Student: The target is a GIY-YIG nuclease family protein from Eubacteriales, with this sequence: MDKSRKKELQMEYKLRKPDMGVFAISCSGNGKHYVGYAQDLKGKMNGHYFKVSSGFHPNRRMLADWKEYGEQAFEMKVLEQLPYDEKEENKMDYTKELQELQLKWISKLEKAEEL

The starting design is an 83-residue minibinder: MSRLDELEEALRRVMEAMAADGGDFKALSRANRELIRVIKKYPFSEDELKAVFEKVKSDFPEFAGEFADMFENILYVMREAQQ

Where does it sit?

Tutor: Mainly on the target helix carrying Asn46, Phe50 and Ser54, and on Phe56 in the following loop. The binder's second and fourth helices supply most contacts. All structures and binding changes here are computed, not measured in a laboratory.

Student: Does the mutation N32H reduce the binder's affinity?

Tutor: Yes, predicted affinity decreases. Binder Asn32, in helix 2, hydrogen-bonds to target Asn46 and rests against Phe50. With histidine, no reliable pose emerges, perhaps because the ring is too bulky. The starting design remains the incumbent, our best so far.

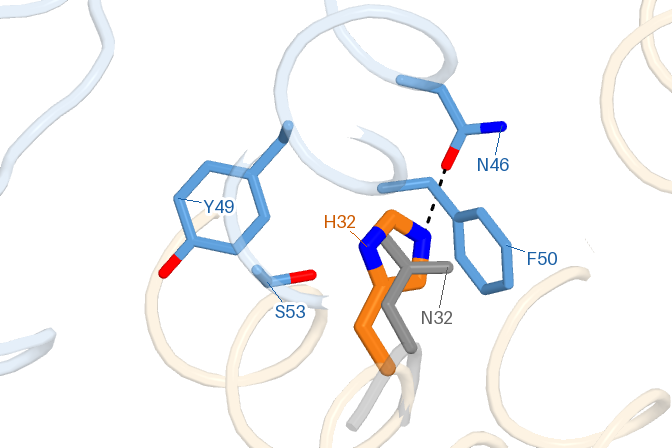
N32H, with the old side chain gray, the new one orange, and target Asn46, Tyr49, Phe50 and Ser53 blue. Here and below, any dashes link polar atoms that lie close in one sampled model; the description keeps to bonds found in a majority of the models.

Student: Would F25Y, E62Q and V77Y together disrupt binding?

Tutor: No, modelled binding looks undisturbed, though the pose changes. Binder residue 25 leaves target Tyr49 and Met76 for a patch around Met45, hydrogen-bonding to Asp19. Binder Gln62 reaches target Tyr13, while residue 77 keeps target Ser54 but loses Phe50. The incumbent stays.

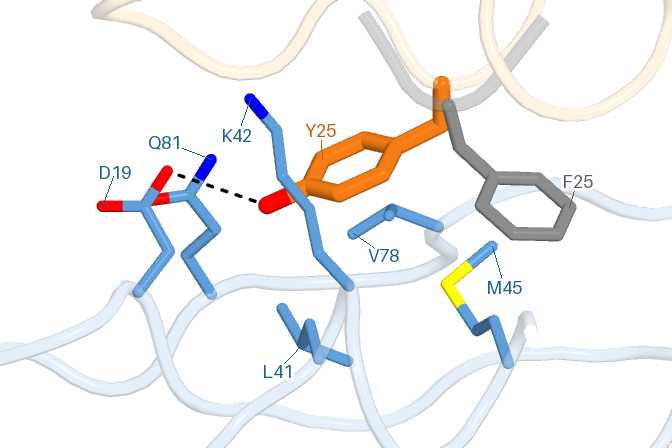
F25Y near target Asp19, Leu41, Lys42 and Met45, with the old binder overlaid on the new pose.

Student: Does binding rise after K40E?

Tutor: No, it is predicted to fall. Binder Lys40, in helix 2, hydrogen-bonds to the backbone of target Ser54. The variant cannot be placed with confidence, so blaming the reversed charge is only an inference.

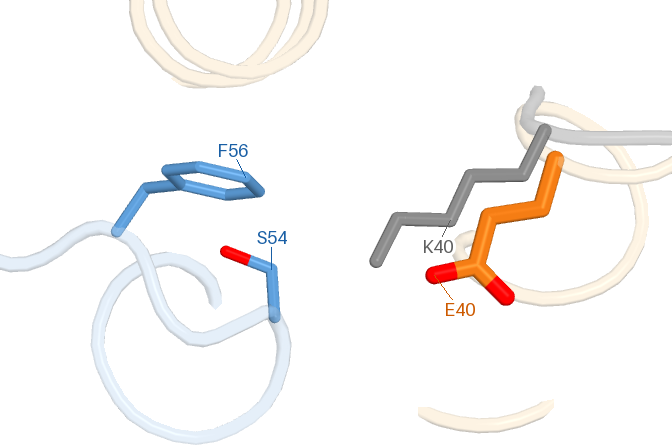
K40E beside target Ser54 and Phe56.

Student: Does V77S lower affinity?

Tutor: Yes, computed affinity drops. Binder Val77, in helix 4, lies against target Phe50 and Ser54. Serine leaves the pose uncertain, possibly because a small polar group covers the aromatic ring poorly.

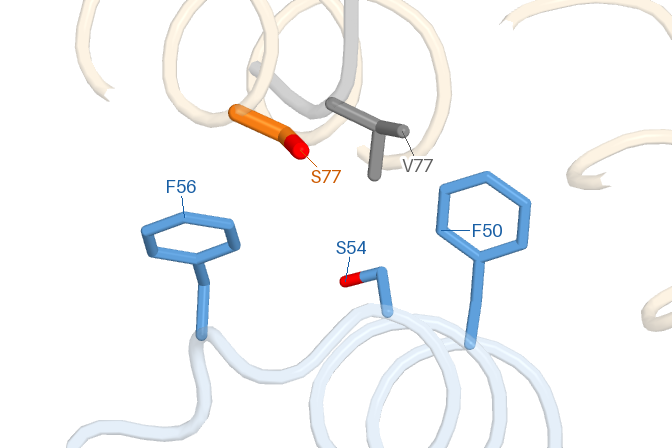
V77S with target Phe50, Ser54 and Phe56.

Student: Would combining N32I, E66H and N73E disrupt binding?

Tutor: Yes, predicted binding suffers, and no dependable pose remains. Originally, binder Asn32 and Asn73 hydrogen-bond to target Asn46 and Lys51 respectively, while binder Glu66 sits near the like-charged target Asp40. No single mutation can be blamed.

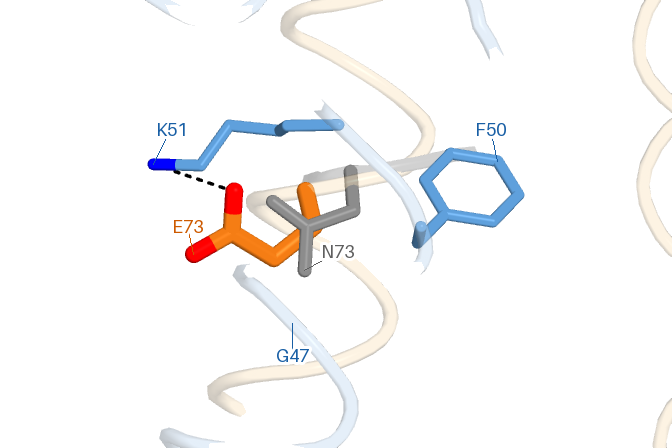
N73E near target Gly47, Phe50 and Lys51.

Student: Tell me whether binding rises with N32V, L35V and Y76V.

Tutor: No, it falls in the prediction. Binder Asn32 and Leu35 normally touch target Phe50, and binder Tyr76 meets target Phe56. The variant's placement is unresolved; valine's short reach and modest liking for helices might both contribute.

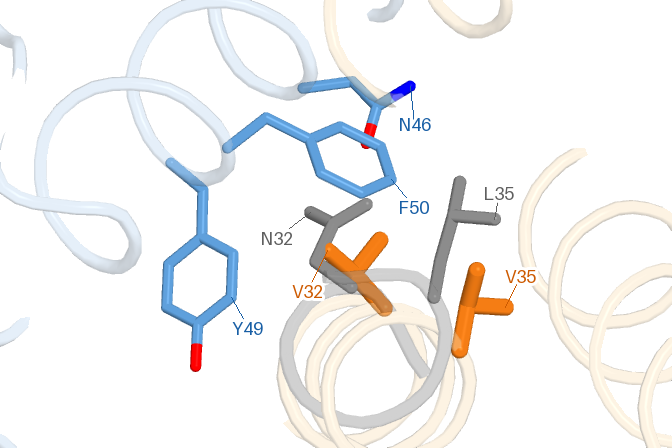
N32V and L35V with target Asn46, Tyr49 and Phe50.

Student: Does G65R reduce affinity?

Tutor: No, predicted affinity increases. Binder Gly65, in helix 4, has no lasting contact, whereas arginine reaches target Tyr13 and Pro18. The long side chain probably widens the interface, and replacing glycine may steady the helix. This variant becomes the incumbent.

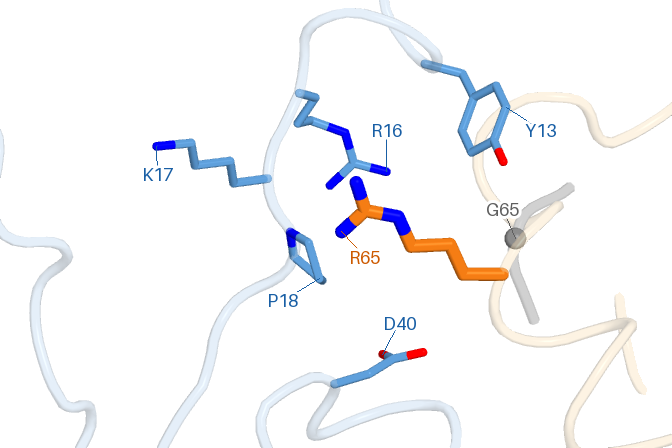
G65R among target Tyr13, Arg16, Pro18 and Asp40.

Student: Would V77W disrupt binding?

Tutor: Yes, modelled binding is severely disrupted. Binder Val77 fits against target Phe50 and Ser54, but tryptophan yields no trustworthy pose. Taken with serine, this suggests that the present arrangement prefers a compact hydrophobic group; tyrosine is tolerated in a different pose, alongside other mutations.

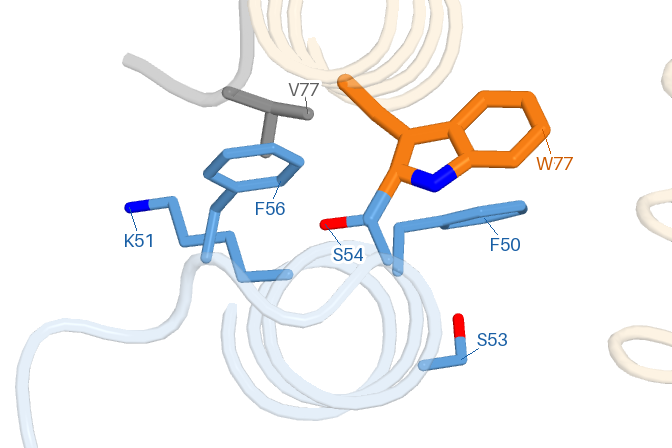
V77W beside target Phe50, Lys51, Ser54 and Phe56.

Student: Does binding rise after P61A?

Tutor: Yes, predicted binding rises sharply. Binder Pro61, in a loop, touches target Leu9, while alanine has no steady partner, so the benefit looks indirect. A freer loop may let helix 4 settle differently: binder Arg65 gains hydrogen bonds to the backbone of target Lys14 and Arg16, and binder Asn73 bonds to target Lys51 while leaving Phe50. P61A joins G65R in the incumbent.

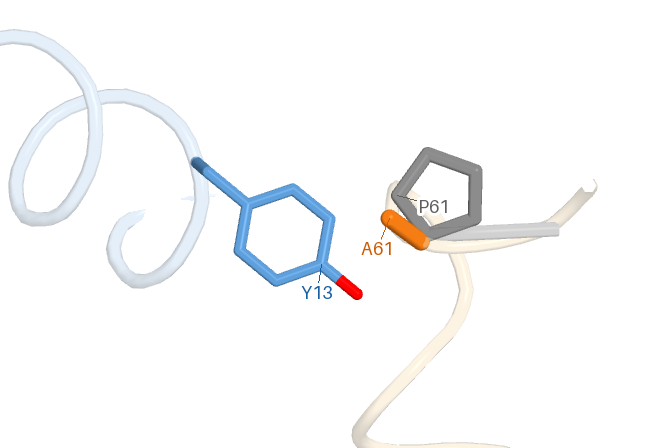
P61A near target Tyr13, with the old binder overlaid on the new pose.

Student: Do A64L, V77A and E80Q reduce affinity?

Tutor: Yes, computed affinity drops steeply. Binder residue 64 loses its packing and backbone hydrogen bond with target Tyr13. Binder residue 77 gives up target Phe50 and Lys51, only grazing Ser54 and Phe56, while residue 80 stays on Phe56. The binder's Arg65 also loses its bonds to the target backbone. Any of these losses could matter.

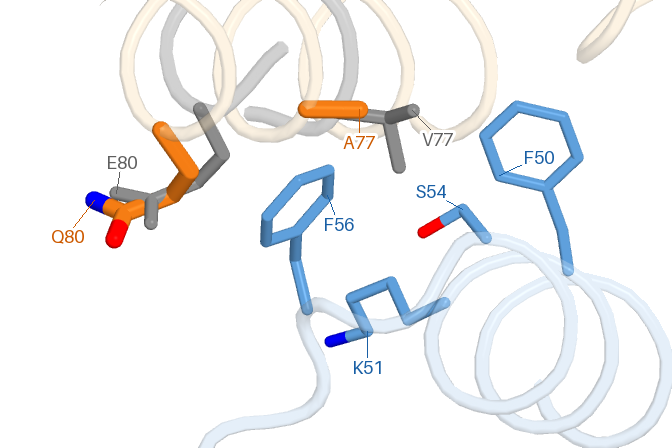
V77A and E80Q with target Phe50, Lys51, Ser54 and Phe56.

Student: Would K40L, Y76F and E80F disrupt binding?

Tutor: Yes, predicted binding is much weaker. In the incumbent, Lys40 bonds to the backbone of target Ser54, Tyr76 lies against target Lys51, Phe56 and Pro58, and Glu80 touches target Phe56. The more hydrophobic trio gives no credible pose, so the contacts cannot identify the cause.

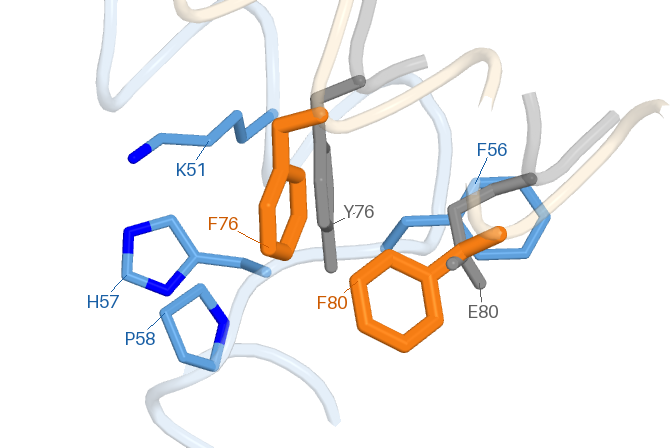
Y76F and E80F near target Lys51, Phe56, His57 and Pro58.

Student: Tell me whether binding rises with M18Y, N32A and D69M.

Tutor: Yes, it is predicted to rise. Binder residue 18, in helix 1, shifts from target Lys42 to Gly43 while keeping Asn46. Binder residue 32 gives up its hydrogen bond to target Asn46 and nestles against Phe50 and Ser54. Binder residue 69 trades a salt bridge with target Lys44 for packing against Asp40 and Gly43.

The binder's Val14 and Leu28 now reach target Phe50, although its Ile36 leaves that ring and its Lys40 loses the bond to target Ser54. Closer packing may outweigh the lost polar contacts, but no mutation can take sole credit. All three enter the incumbent.

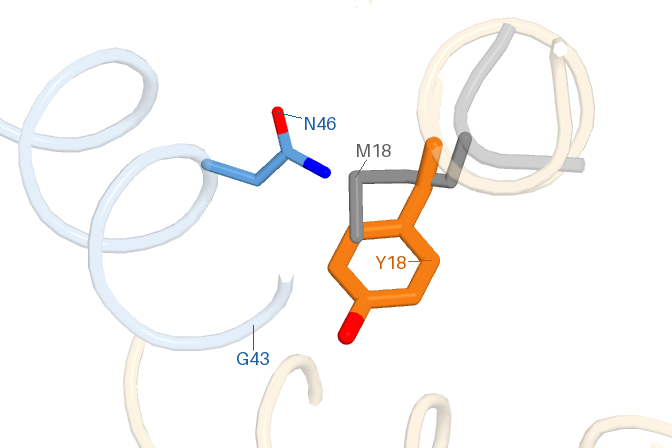
M18Y beside target Gly43 and Asn46, with the old binder overlaid on the new pose.

Student: Does G23L lower affinity?

Tutor: No, expected affinity holds steady. Binder Gly23, in a loop, has no regular partner. Leucine reaches target Lys42 and Met45, but binder Phe25 and Met69 lose target Asn46 and Asp40 respectively. These changes may cancel, and the mutation is not kept.

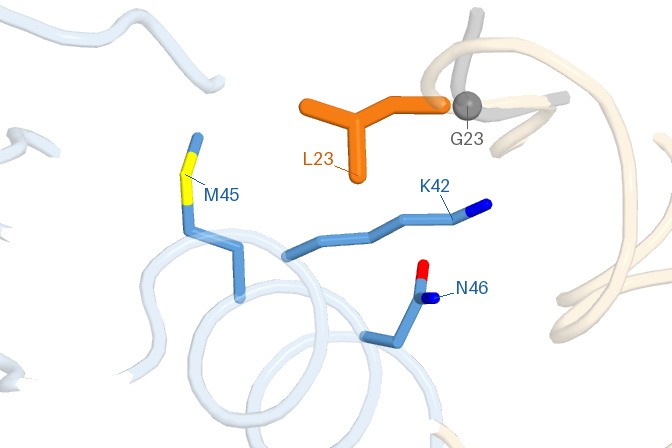
G23L with target Lys42, Met45 and Asn46.

Student: Would S29T disrupt binding?

Tutor: Yes, modelled binding weakens greatly. Binder Ser29, in helix 2, hydrogen-bonds to target Glu71. Threonine keeps that bond and adds packing against target Ser53 and Glu71, so the contacts do not explain the drop. Its branched side chain may sit awkwardly in the helix.

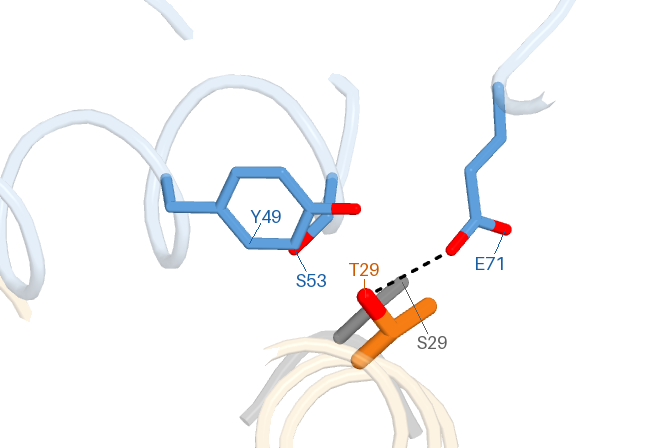
S29T near target Tyr49, Ser53 and Glu71.

Student: Does binding rise after E66M?

Tutor: No, predicted binding stays flat. In the incumbent, Glu66 in helix 4 forms a salt bridge with target Arg16. Methionine instead lies against target Leu9 and Tyr13, apparently an even exchange once shifts elsewhere are included. Glutamate stays.

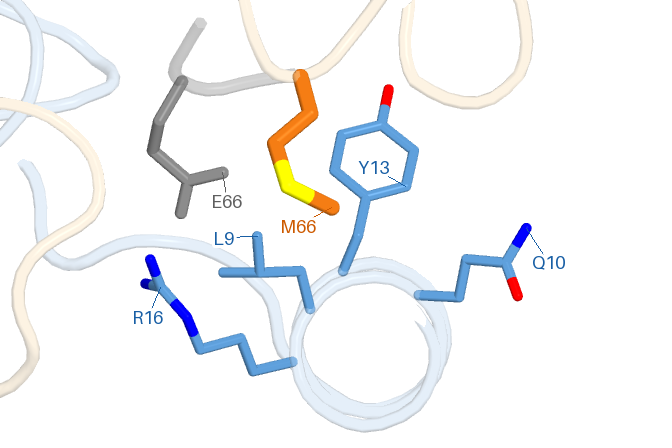
E66M among target Leu9, Gln10, Tyr13 and Arg16.

Student: Does E66A reduce affinity?

Tutor: Yes, computed affinity decreases. Alanine also loses the bridge to target Arg16 but, unlike methionine, makes no replacement contact. Gains elsewhere, including a hydrogen bond from binder Tyr18 to the backbone of target Gly43, seem insufficient.

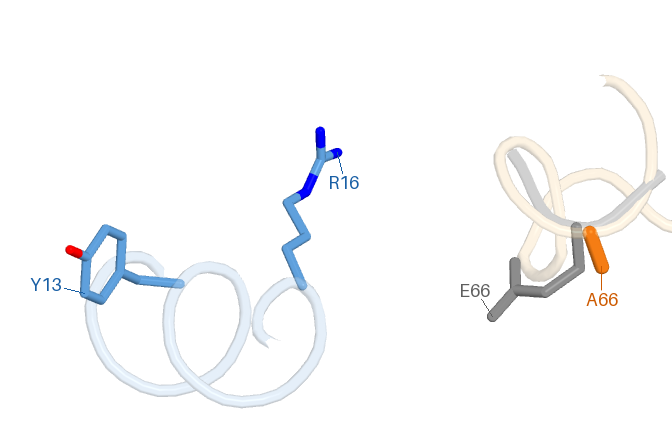
E66A beside target Tyr13 and Arg16.

Student: Would A20K disrupt binding?

Tutor: No, predicted binding looks undisturbed. This binder loop residue hydrogen-bonds to target Lys42 through its own backbone, which either amino acid can supply. Contacts elsewhere shift without evident net effect, and the incumbent stands.

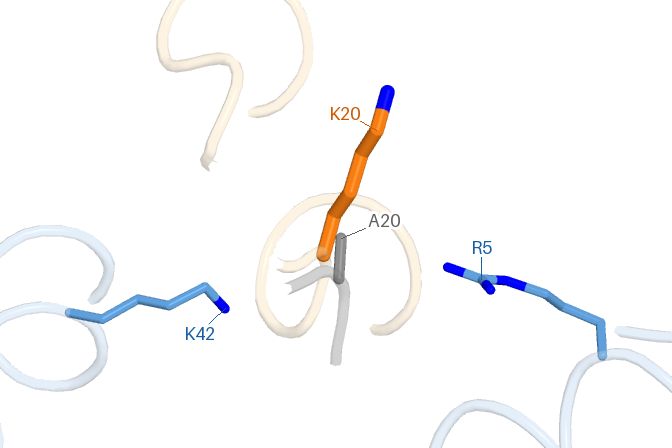
A20K near target Arg5 and Lys42, with the old binder overlaid on the new pose.

Student: Which design is best overall?

Tutor: The one carrying M18Y, N32A, P61A, G65R and D69M, predicted to bind far better than the start: MSRLDELEEALRRVMEAYAADGGDFKALSRAARELIRVIKKYPFSEDELKAVFEKVKSDFAEFAREFAMMFENILYVMREAQQ

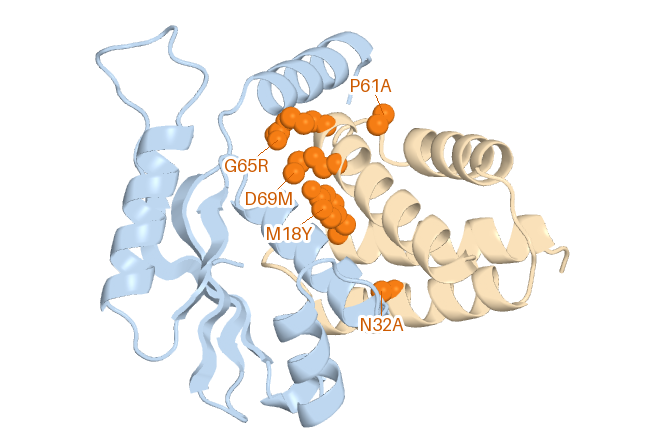
The final complex, with the target pale blue, the binder pale orange, and side chains that differ from the start as orange spheres.

Student: What does this target want from a binder?

Tutor: The predictions favor a hydrophobic surround for target Phe50, built from binder Val14, Leu28, Ala32, Leu35, Met70, Ile74 and Val77, with binder Ile36, Tyr76 and Glu80 covering target Phe56. Binder position 77 seems to need a compact nonpolar side chain. A small residue at 32 does well together with Tyr18 and Met69, which lie against target Gly43.

Around that core, the favored design pairs binder Ser29 and Arg33 with target Glu71, binder Asn73 with target Lys51, and binder Arg65 with target Asp40. Binder position 66 appears to want a side chain long enough to reach the target, whether charged or nonpolar, and the nearby loop prefers alanine to proline at 61.

The predictions argue against threonine at binder position 29, histidine at 32, glutamate at 40, alanine at 66, and serine or tryptophan at 77. They also caution against adding bulk merely to gain contacts, since extra packing does not reliably improve modelled binding.